# Substitutions in a nanobody against a bacterial ABM domain-containing protein

The target was an ABM domain-containing protein from bacteria.

Target sequence: MSKHLVFYVEFDVKPECVDKFVKGATGVLEAMSHEDTFVSTYFHRHADNPNKFTLYERWDEPSMDDFMKNQLQGKSYRDEYEAYLPDLLASPRKFTVLDPVDEWESK

Starting nanobody (VHH) sequence: EVQLVESGGGLVQPGRSLTLSCAASGFTFSDYTMGWYRQAPGKQRELVAAIAGSATNYADSVKGRFTISRDNAKNSIYLQMNSLRPEDTALYYCAAIGYYGIDDDYWGQGTQVTVSS

In silico complex, binder last:
């Protein structure tokens, strides 16, 4: 089994910008779900804070640097979102790369 | 070494124009969303304009008056500020909005814009 790149992203969204953020992020996530190296992404709002969101992303990319070059900076469908995203956030988004330990999935 | 150097600030009368410049070195410009931020005394820093690829975005308070542009050959961004108002008075910063947000190495020192009669 290939080792996947796994990371999560945290967003702290200005209260008045939540609807625009969700719409814009959903559009980008829909487009990226068709990329050859895409594995999975789970998009959640924090249960105790309606302005905080997370993405848990899994990609068939060798490293975070390769992901940034190939997916974040290399895809024009992100350009509009990336230009307005800083205006929607109360603080900069944060990426955290994760090393897999183990996983379980029911079937 | 990463460096961002702003220039073009000054004291101007209301209704006049200024062009701010930001030259970057030590990193590849196209890897980042570039932005102009401003901070007035006693206020929080706010985004003024951002550019990603060819896409641009502006704060509502400056739409129609300010224009951000990029010259990749010169590794520079610019902010054309027209119809300046006293409320535009602030220290203006150039920033690279990277993968991990913005850290100290990816901010400029700022250039002062003062709009006063």
């Amino acid at each position: 089994m290939s080792k996947h790149l796994v990371f999560y992203v945290e967003f702290d969204v200005k209260p008045e910008c939540v609807d625009k953020f969700v719409k814009g992020a959903t559009g980008v996530l829909e487009a990226m779900s068709h990329e050859d190296t895409f594995v999975s992404t789970y998009f959640h709002r924090h249960a105790d804070n309606p302005n905080k969101f997370t993405l848990y992303e899994r990609w068939d990319e060798p490293s975070m640097d390769d992901f940034m070059k190939n997916q974040l900076q290399g895809k024009s469908y992100r350009d509009e979102y990336e230009a307005y995203l800083p205006d929607l956030l109360a603080s900069p988004r944060k990426f955290t790369v994760l090393d897999p330990v183990d996983e379980w999935e029911s079937k | 070494e990463v460096q961002l150097v702003e220039s073009g600030g000054g004291l101007v009368q209301p209704g006049r124009s200024l062009t701010l410049s930001c030259a970057a070195s030590g990193f590849t410009f196209s890897d980042y969303t570039m932005g102009w931020y401003r901070q007035a005394p006693g206020k929080q820093r706010e985004l003024v304009a951002a550019i990603a690829g060819s896409a641009t975005n502006y704060a509502d308070s400056v739409k129609g008056r300010f224009t951000i542009s990029r010259d990749n050959a010169k590794n520079s961004i610019y902010l054309q500020m027209n119809s300046l108002r006293p409320e535009d008075t602030a220290l203006y910063y150039c920033a690279a909005i990277g993968y991990y947000g913005i850290d100290d190495d990816y901010w400029g020192q700022g250039t002062q814009v003062t709009v006063s009669s």

All structures and outcomes described here were computed, not measured.

## Ala55Arg

Ala55Arg, in the binder's CDR2 loop (numbering is sequential along each chain), was predicted to bind more weakly than the starting design, which served as the reference. Ala55 had rested against target Asp79 and Glu80. Arginine might seem a natural partner for these acids, but the variant could not be placed reliably on the target, so there was no evidence of a salt bridge.

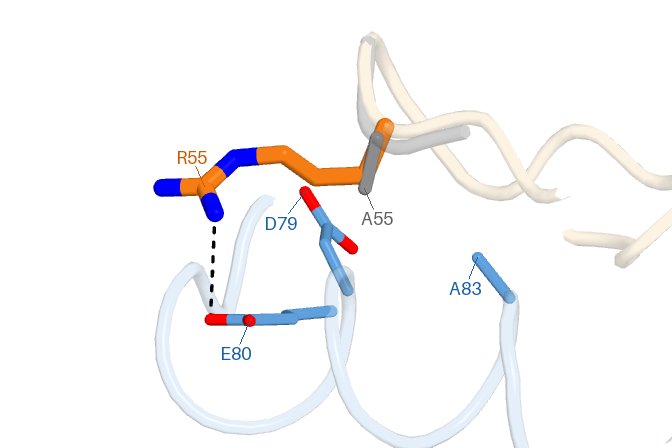
Ala55Arg near target Asp79, Glu80 and Ala83, with the old side chain in gray, the new one in orange and target residues in blue. Here and below, any dashes link polar atoms that lie close in one sampled model; the text goes by what most predictions agree on, which may be fewer bonds.

## Asn57Arg

With Asn57Arg, also in CDR2, the modelled interface deteriorated sharply. Asn57 had lain against Ala83 and Tyr84 on a target helix, whereas the variant had no dependable binding geometry. The long, charged arginine may have been hard to accommodate in place of a compact amide.

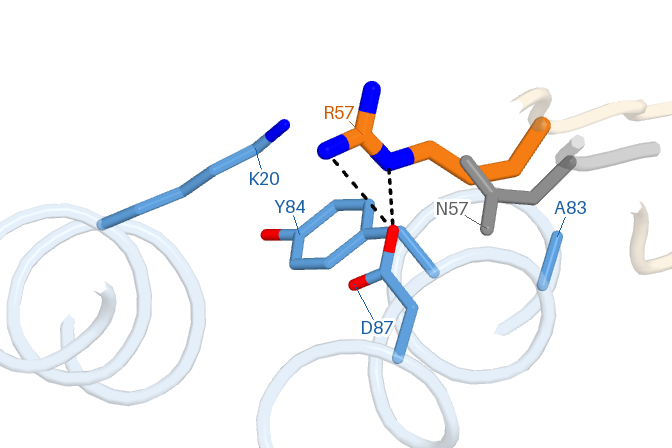
Asn57Arg with target Lys20, Ala83, Tyr84 and Asp87.

## Tyr99Phe

The CDR3 substitution Tyr99Phe left predicted binding about the same. Tyr99 had contacted target Met68, while phenylalanine, which lacks the hydroxyl, lay against a wider hydrophobic patch of Met64, Phe67, Met68, Leu72 and Phe95. The extra contacts brought no clear advantage, and tyrosine was kept.

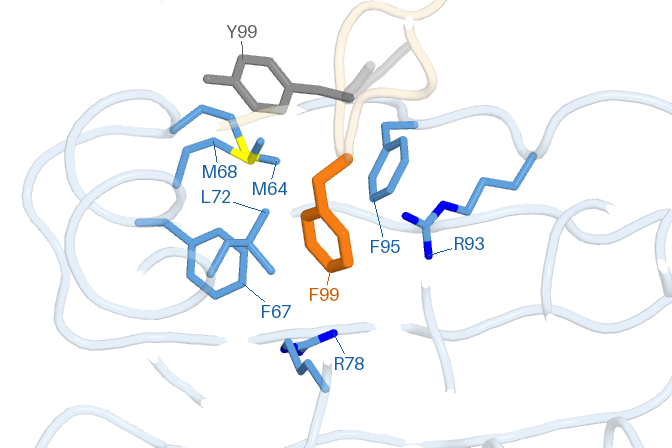
Tyr99Phe with target residues including Met64, Phe67, Met68, Leu72 and Phe95.

## Ala52Leu

Ala52Leu in CDR2 was inferior to the reference by the score. The alanine methyl had fitted against target Glu82 and Ala83, and with leucine the nanobody's placement became uncertain. Probably there was too little room against the helix for a larger, branched side chain.

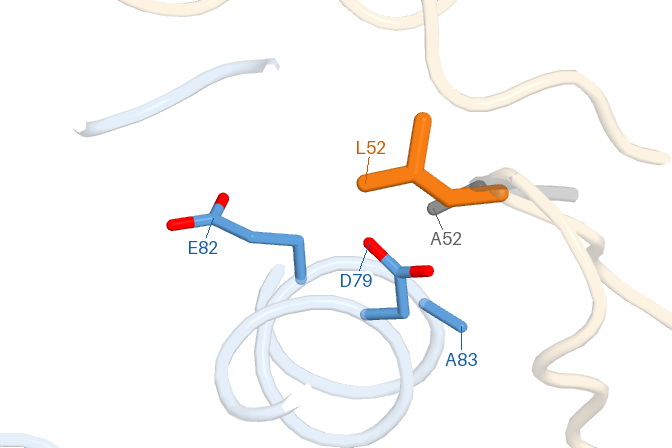
Ala52Leu beside target Asp79, Glu82 and Ala83.

## Asn57Leu

The Asn57Leu variant was predicted to bind much more weakly. No trustworthy arrangement replaced the asparagine's contacts with target Ala83 and Tyr84. Leucine is close to asparagine in size but is neither flat at its tip nor able to form side-chain hydrogen bonds, which suggested that shape or polarity mattered here.

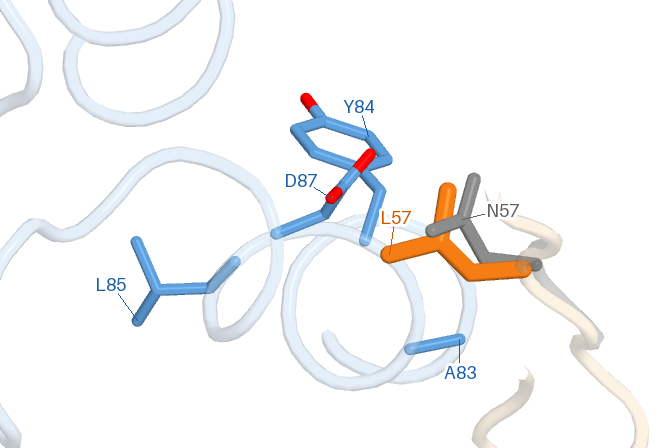
Asn57Leu laid onto the reference pose, with target Ala83, Tyr84, Leu85 and Asp87.

## Gly101Asn

Gly101Asn in CDR3 made little difference to the modelled interface and was not carried forward. Neither residue touched the target consistently, which may explain why the added amide was tolerated without benefit.

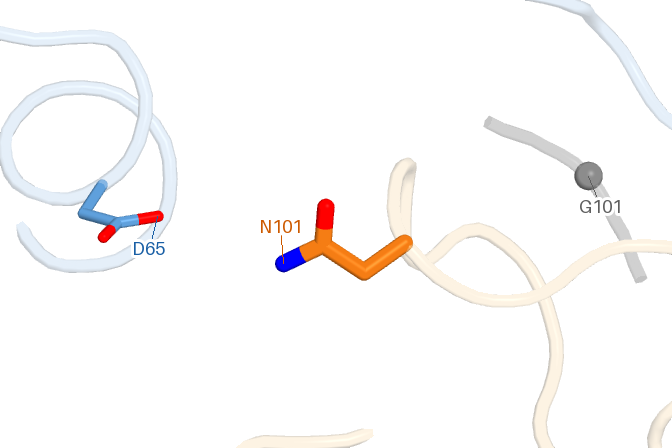
Gly101Asn with target Asp65, the earlier binder laid onto the new pose.

## Tyr99Asp

By the score, Tyr99Asp was far inferior to the reference. Tyrosine had leaned on target Met68, but the aspartate variant found no convincing position on the target. Since phenylalanine had been tolerated, the likely problem was trading an aromatic ring for a short, charged group beside a hydrophobic surface.

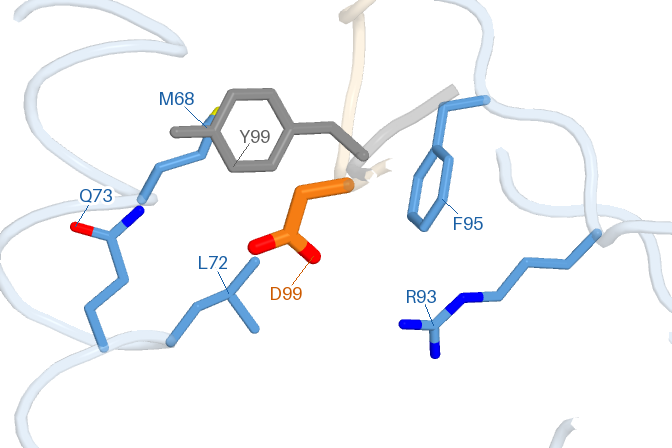
Tyr99Asp with target Met68, Leu72, Gln73, Arg93 and Phe95.

## Thr56Glu

Predicted binding was essentially unchanged by Thr56Glu in CDR2, so the reference stood. Threonine and glutamate each only grazed target Ala83. The position appeared peripheral enough to accept a negative charge, even near an acidic helix.

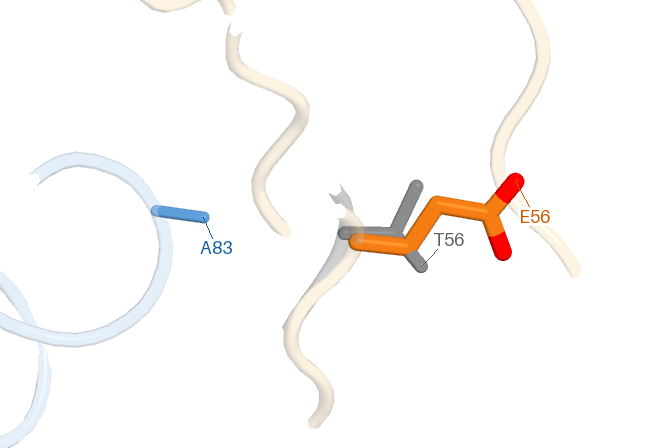
Thr56Glu beside target Ala83.

## Ala55Phe

Ala55Phe was about level with the reference by the score and was not adopted. Phenylalanine met the same target residues as alanine, Asp79 and Glu80, whose carboxylates offer little to a hydrophobic ring. Its acceptance suggested that bulk alone had not caused the setback with arginine.

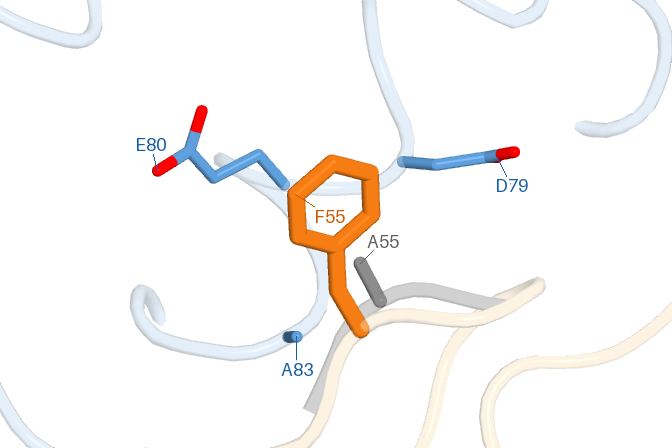
Ala55Phe with target Asp79, Glu80 and Ala83.

## Thr33Arg

The modelled interface deteriorated with Thr33Arg in CDR1. Thr33 had only brushed target Glu82, yet its replacement left the binding geometry unresolved. So light a contact did not explain the loss, although the site may have lacked room for a long side chain.

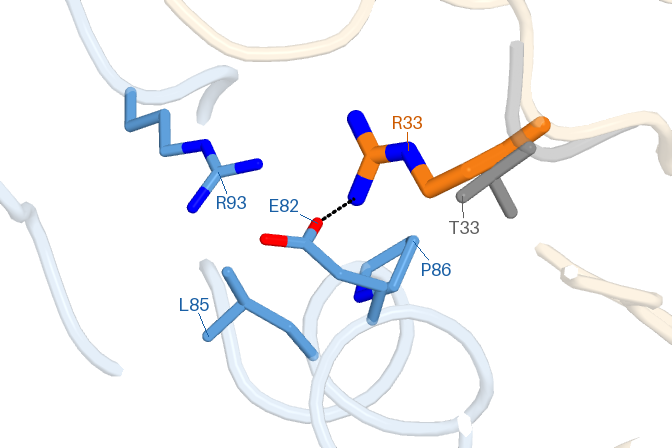
Thr33Arg with target Glu82, Leu85, Pro86 and Arg93.

## Ala55Gly

Ala55Gly was predicted to bind about as tightly as the reference, and alanine stayed. Without the methyl group, packing against target Asp79 and Glu80 dwindled to glancing contact with them and Ala83. Binder Ser54 gained backbone and side-chain hydrogen bonds to target Asp79, while binder Leu47 lost contact with target Pro86. These gains and losses may have cancelled.

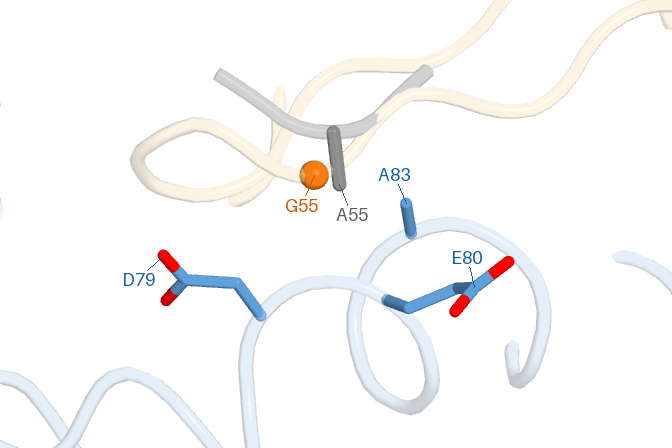
Ala55Gly with target Asp79, Glu80 and Ala83.

## Asn57Val

Weaker binding was predicted for Asn57Val. Where asparagine had sat against target Ala83 and Tyr84, valine gave no reliable complex. Valine is small, so its nonpolar character or its branching next to the backbone seemed a likelier cause than size.

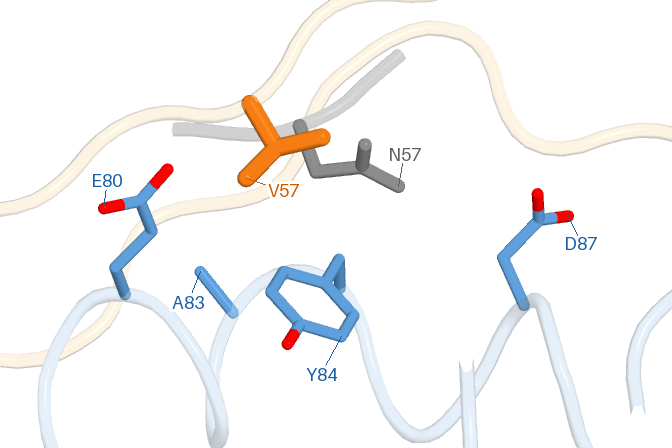
Asn57Val with target Glu80, Ala83, Tyr84 and Asp87.

## Asn57Ile

Asn57Ile proved far inferior by the score. The model was too uncertain to show what became of the contacts with target Ala83 and Tyr84. Together with leucine and valine, isoleucine suggested that branched aliphatic groups suited this site poorly, despite the nonpolar surface those target residues offer.

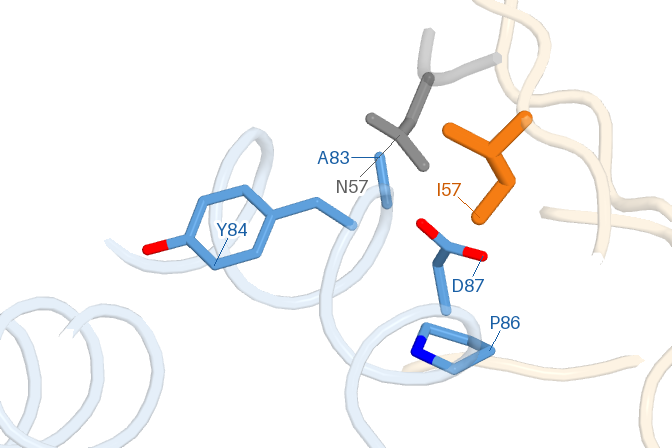
Asn57Ile with target Ala83, Tyr84, Pro86 and Asp87.

## Asn57Trp

With Asn57Trp, the modelled interface deteriorated greatly. The fit against target Ala83 and Tyr84 gave way to an ill-defined placement of the binder. Tryptophan is flat and can donate a hydrogen bond, but its double ring was probably too large or too hydrophobic.

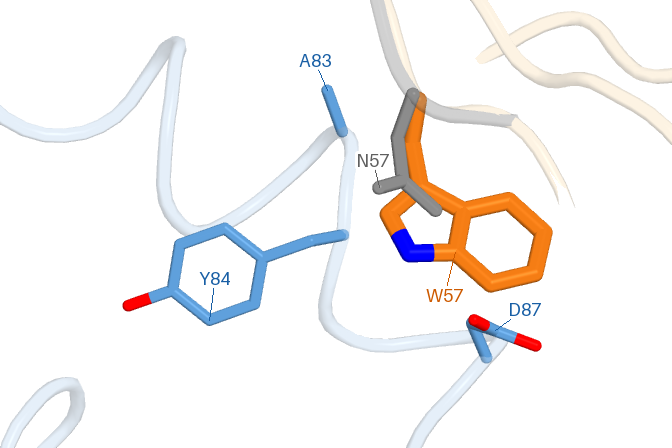
Asn57Trp laid onto the reference pose, with target Ala83, Tyr84 and Asp87.

## Asn57His

The Asn57His variant was predicted to bind more tightly and became the reference. Histidine preserved the contacts with target Ala83 and Tyr84 and also reached Asp87, with which it formed a hydrogen bond. Like the asparagine amide, its ring is flat, polar and fairly compact, which plausibly let it fit the site while engaging the carboxylate.

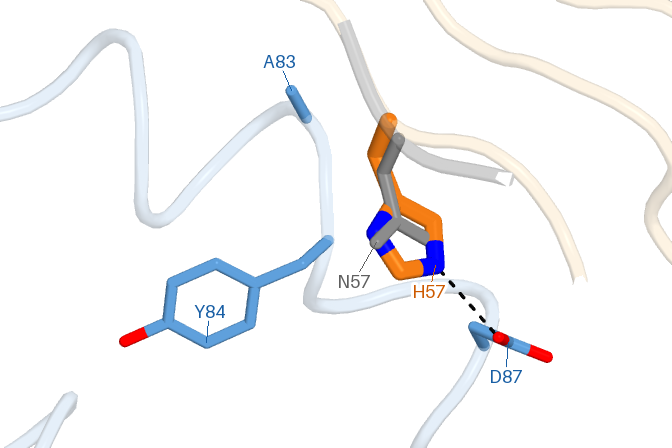
Asn57His with target Ala83, Tyr84 and Asp87.

## Gly98Pro

Adding Gly98Pro in CDR3 improved the modelled interface, and the variant with both His57 and Pro98 became the reference. Gly98 had only skimmed target Arg93 and Phe95, whereas the backbone of Pro98 formed a hydrogen bond to Arg93.

The nanobody also shifted on the target. Binder Thr33 gained a hydrogen bond to the backbone of target Glu82, and binder Tyr99 settled against target Arg78 and hydrogen-bonded to Asp79. In exchange, binder Asp31, Leu47 and Ala50 lost their packing against target Gln73, Pro86 and Ala83, respectively. Proline restricts a backbone that glycine leaves flexible, so it may have held CDR3 in a shape that favored this arrangement.

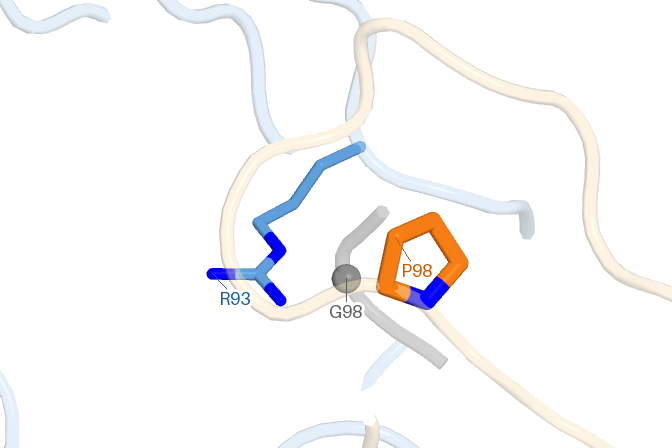
Gly98Pro beside target Arg93.

## His57Asn

His57Asn, which restored the original residue while keeping Pro98, was far superior by the score and became the reference. Position 57 gave up its contacts with target Ala83 and Asp87, including the hydrogen bond, and retained only Tyr84.

Elsewhere, binder Ala52 gained contact with target Asp79, and binder Tyr100 left target Met64 and reached Val9 and Glu57 in the target's strands. Hydrogen bonds from binder Asp31 to target Gln73, and from the binder's Tyr99 backbone to target Arg93, disappeared. The local losses did not explain the improvement, but the smaller asparagine may have let the shifted binder seat CDR3 better. The preferred residue at position 57 thus depended on the residue at 98.

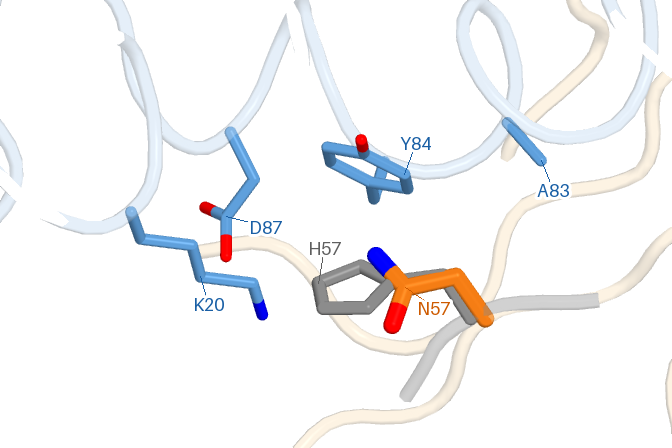
His57Asn with target Lys20, Ala83, Tyr84 and Asp87.

## Thr33Gln

Much weaker binding was predicted for Thr33Gln, and threonine was retained. Its hydroxyl had hydrogen-bonded to the backbone of target Glu82, while the glutamine variant could not be positioned with confidence. Glutamine can also form hydrogen bonds but, like arginine, was probably too long for this site.

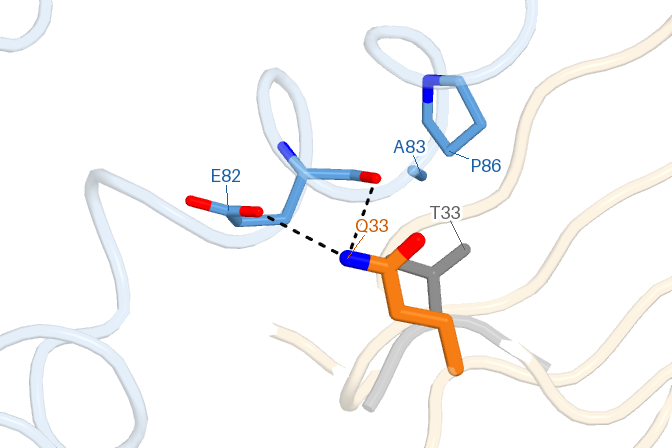
Thr33Gln with target Glu82, Ala83 and Pro86.

## The final design: Gly98Pro

The best design overall was the one obtained with His57Asn.

Final sequence: EVQLVESGGGLVQPGRSLTLSCAASGFTFSDYTMGWYRQAPGKQRELVAAIAGSATNYADSVKGRFTISRDNAKNSIYLQMNSLRPEDTALYYCAAIPYYGIDDDYWGQGTQVTVSS

Because position 57 had returned to asparagine, Gly98Pro was the only difference from the start. This substitution alone therefore accounted for the much tighter predicted binding, and the resulting interface was modelled with confidence.

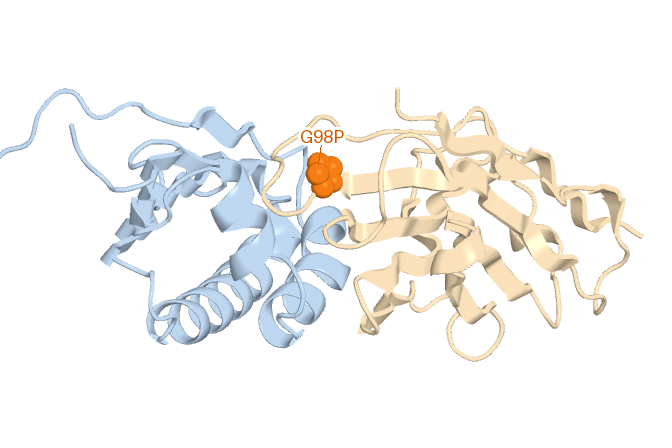
The whole final complex, with the target in pale blue, the binder in pale orange and the side chain introduced by Gly98Pro as orange spheres.

## What this target wants from a binder

The predictions favored a CDR3 with proline at 98, its backbone bonded to target Arg93, followed by large side chains. Binder Tyr100 lay against target Phe7, Val9, Phe67, Leu72 and Phe95, and hydrogen-bonded to Glu57, Arg78 and, through its own backbone, Glu82. Binder Ile102 covered target Met64, Met68 and Phe95, and binder Ile97 met target Pro86. These three binder residues were never varied, so their importance was inferred from contacts alone. At binder position 99, an aromatic ring was favored over aspartate. Phenylalanine sufficed in the starting design but was not tried after Tyr99 gained its hydrogen bond to target Asp79.

Along the target helix from Asp79 to Asp87, the predictions favored compact binder residues: threonine at 33 for its hydrogen bond, alanine at 52 for close packing, and a flat, polar side chain at 57. Histidine was preferred there with Gly98, and asparagine strongly so with Pro98. Positions 56 and 101 accepted the substitutions tried without gain, as did position 55 apart from arginine.

The predictions argued against longer side chains at 33, leucine at 52, and branched aliphatic residues or tryptophan at 57. Arginine was disfavored at 33, 55 and 57 despite the nearby acids, suggesting that fit against this helix mattered more than opposite charge.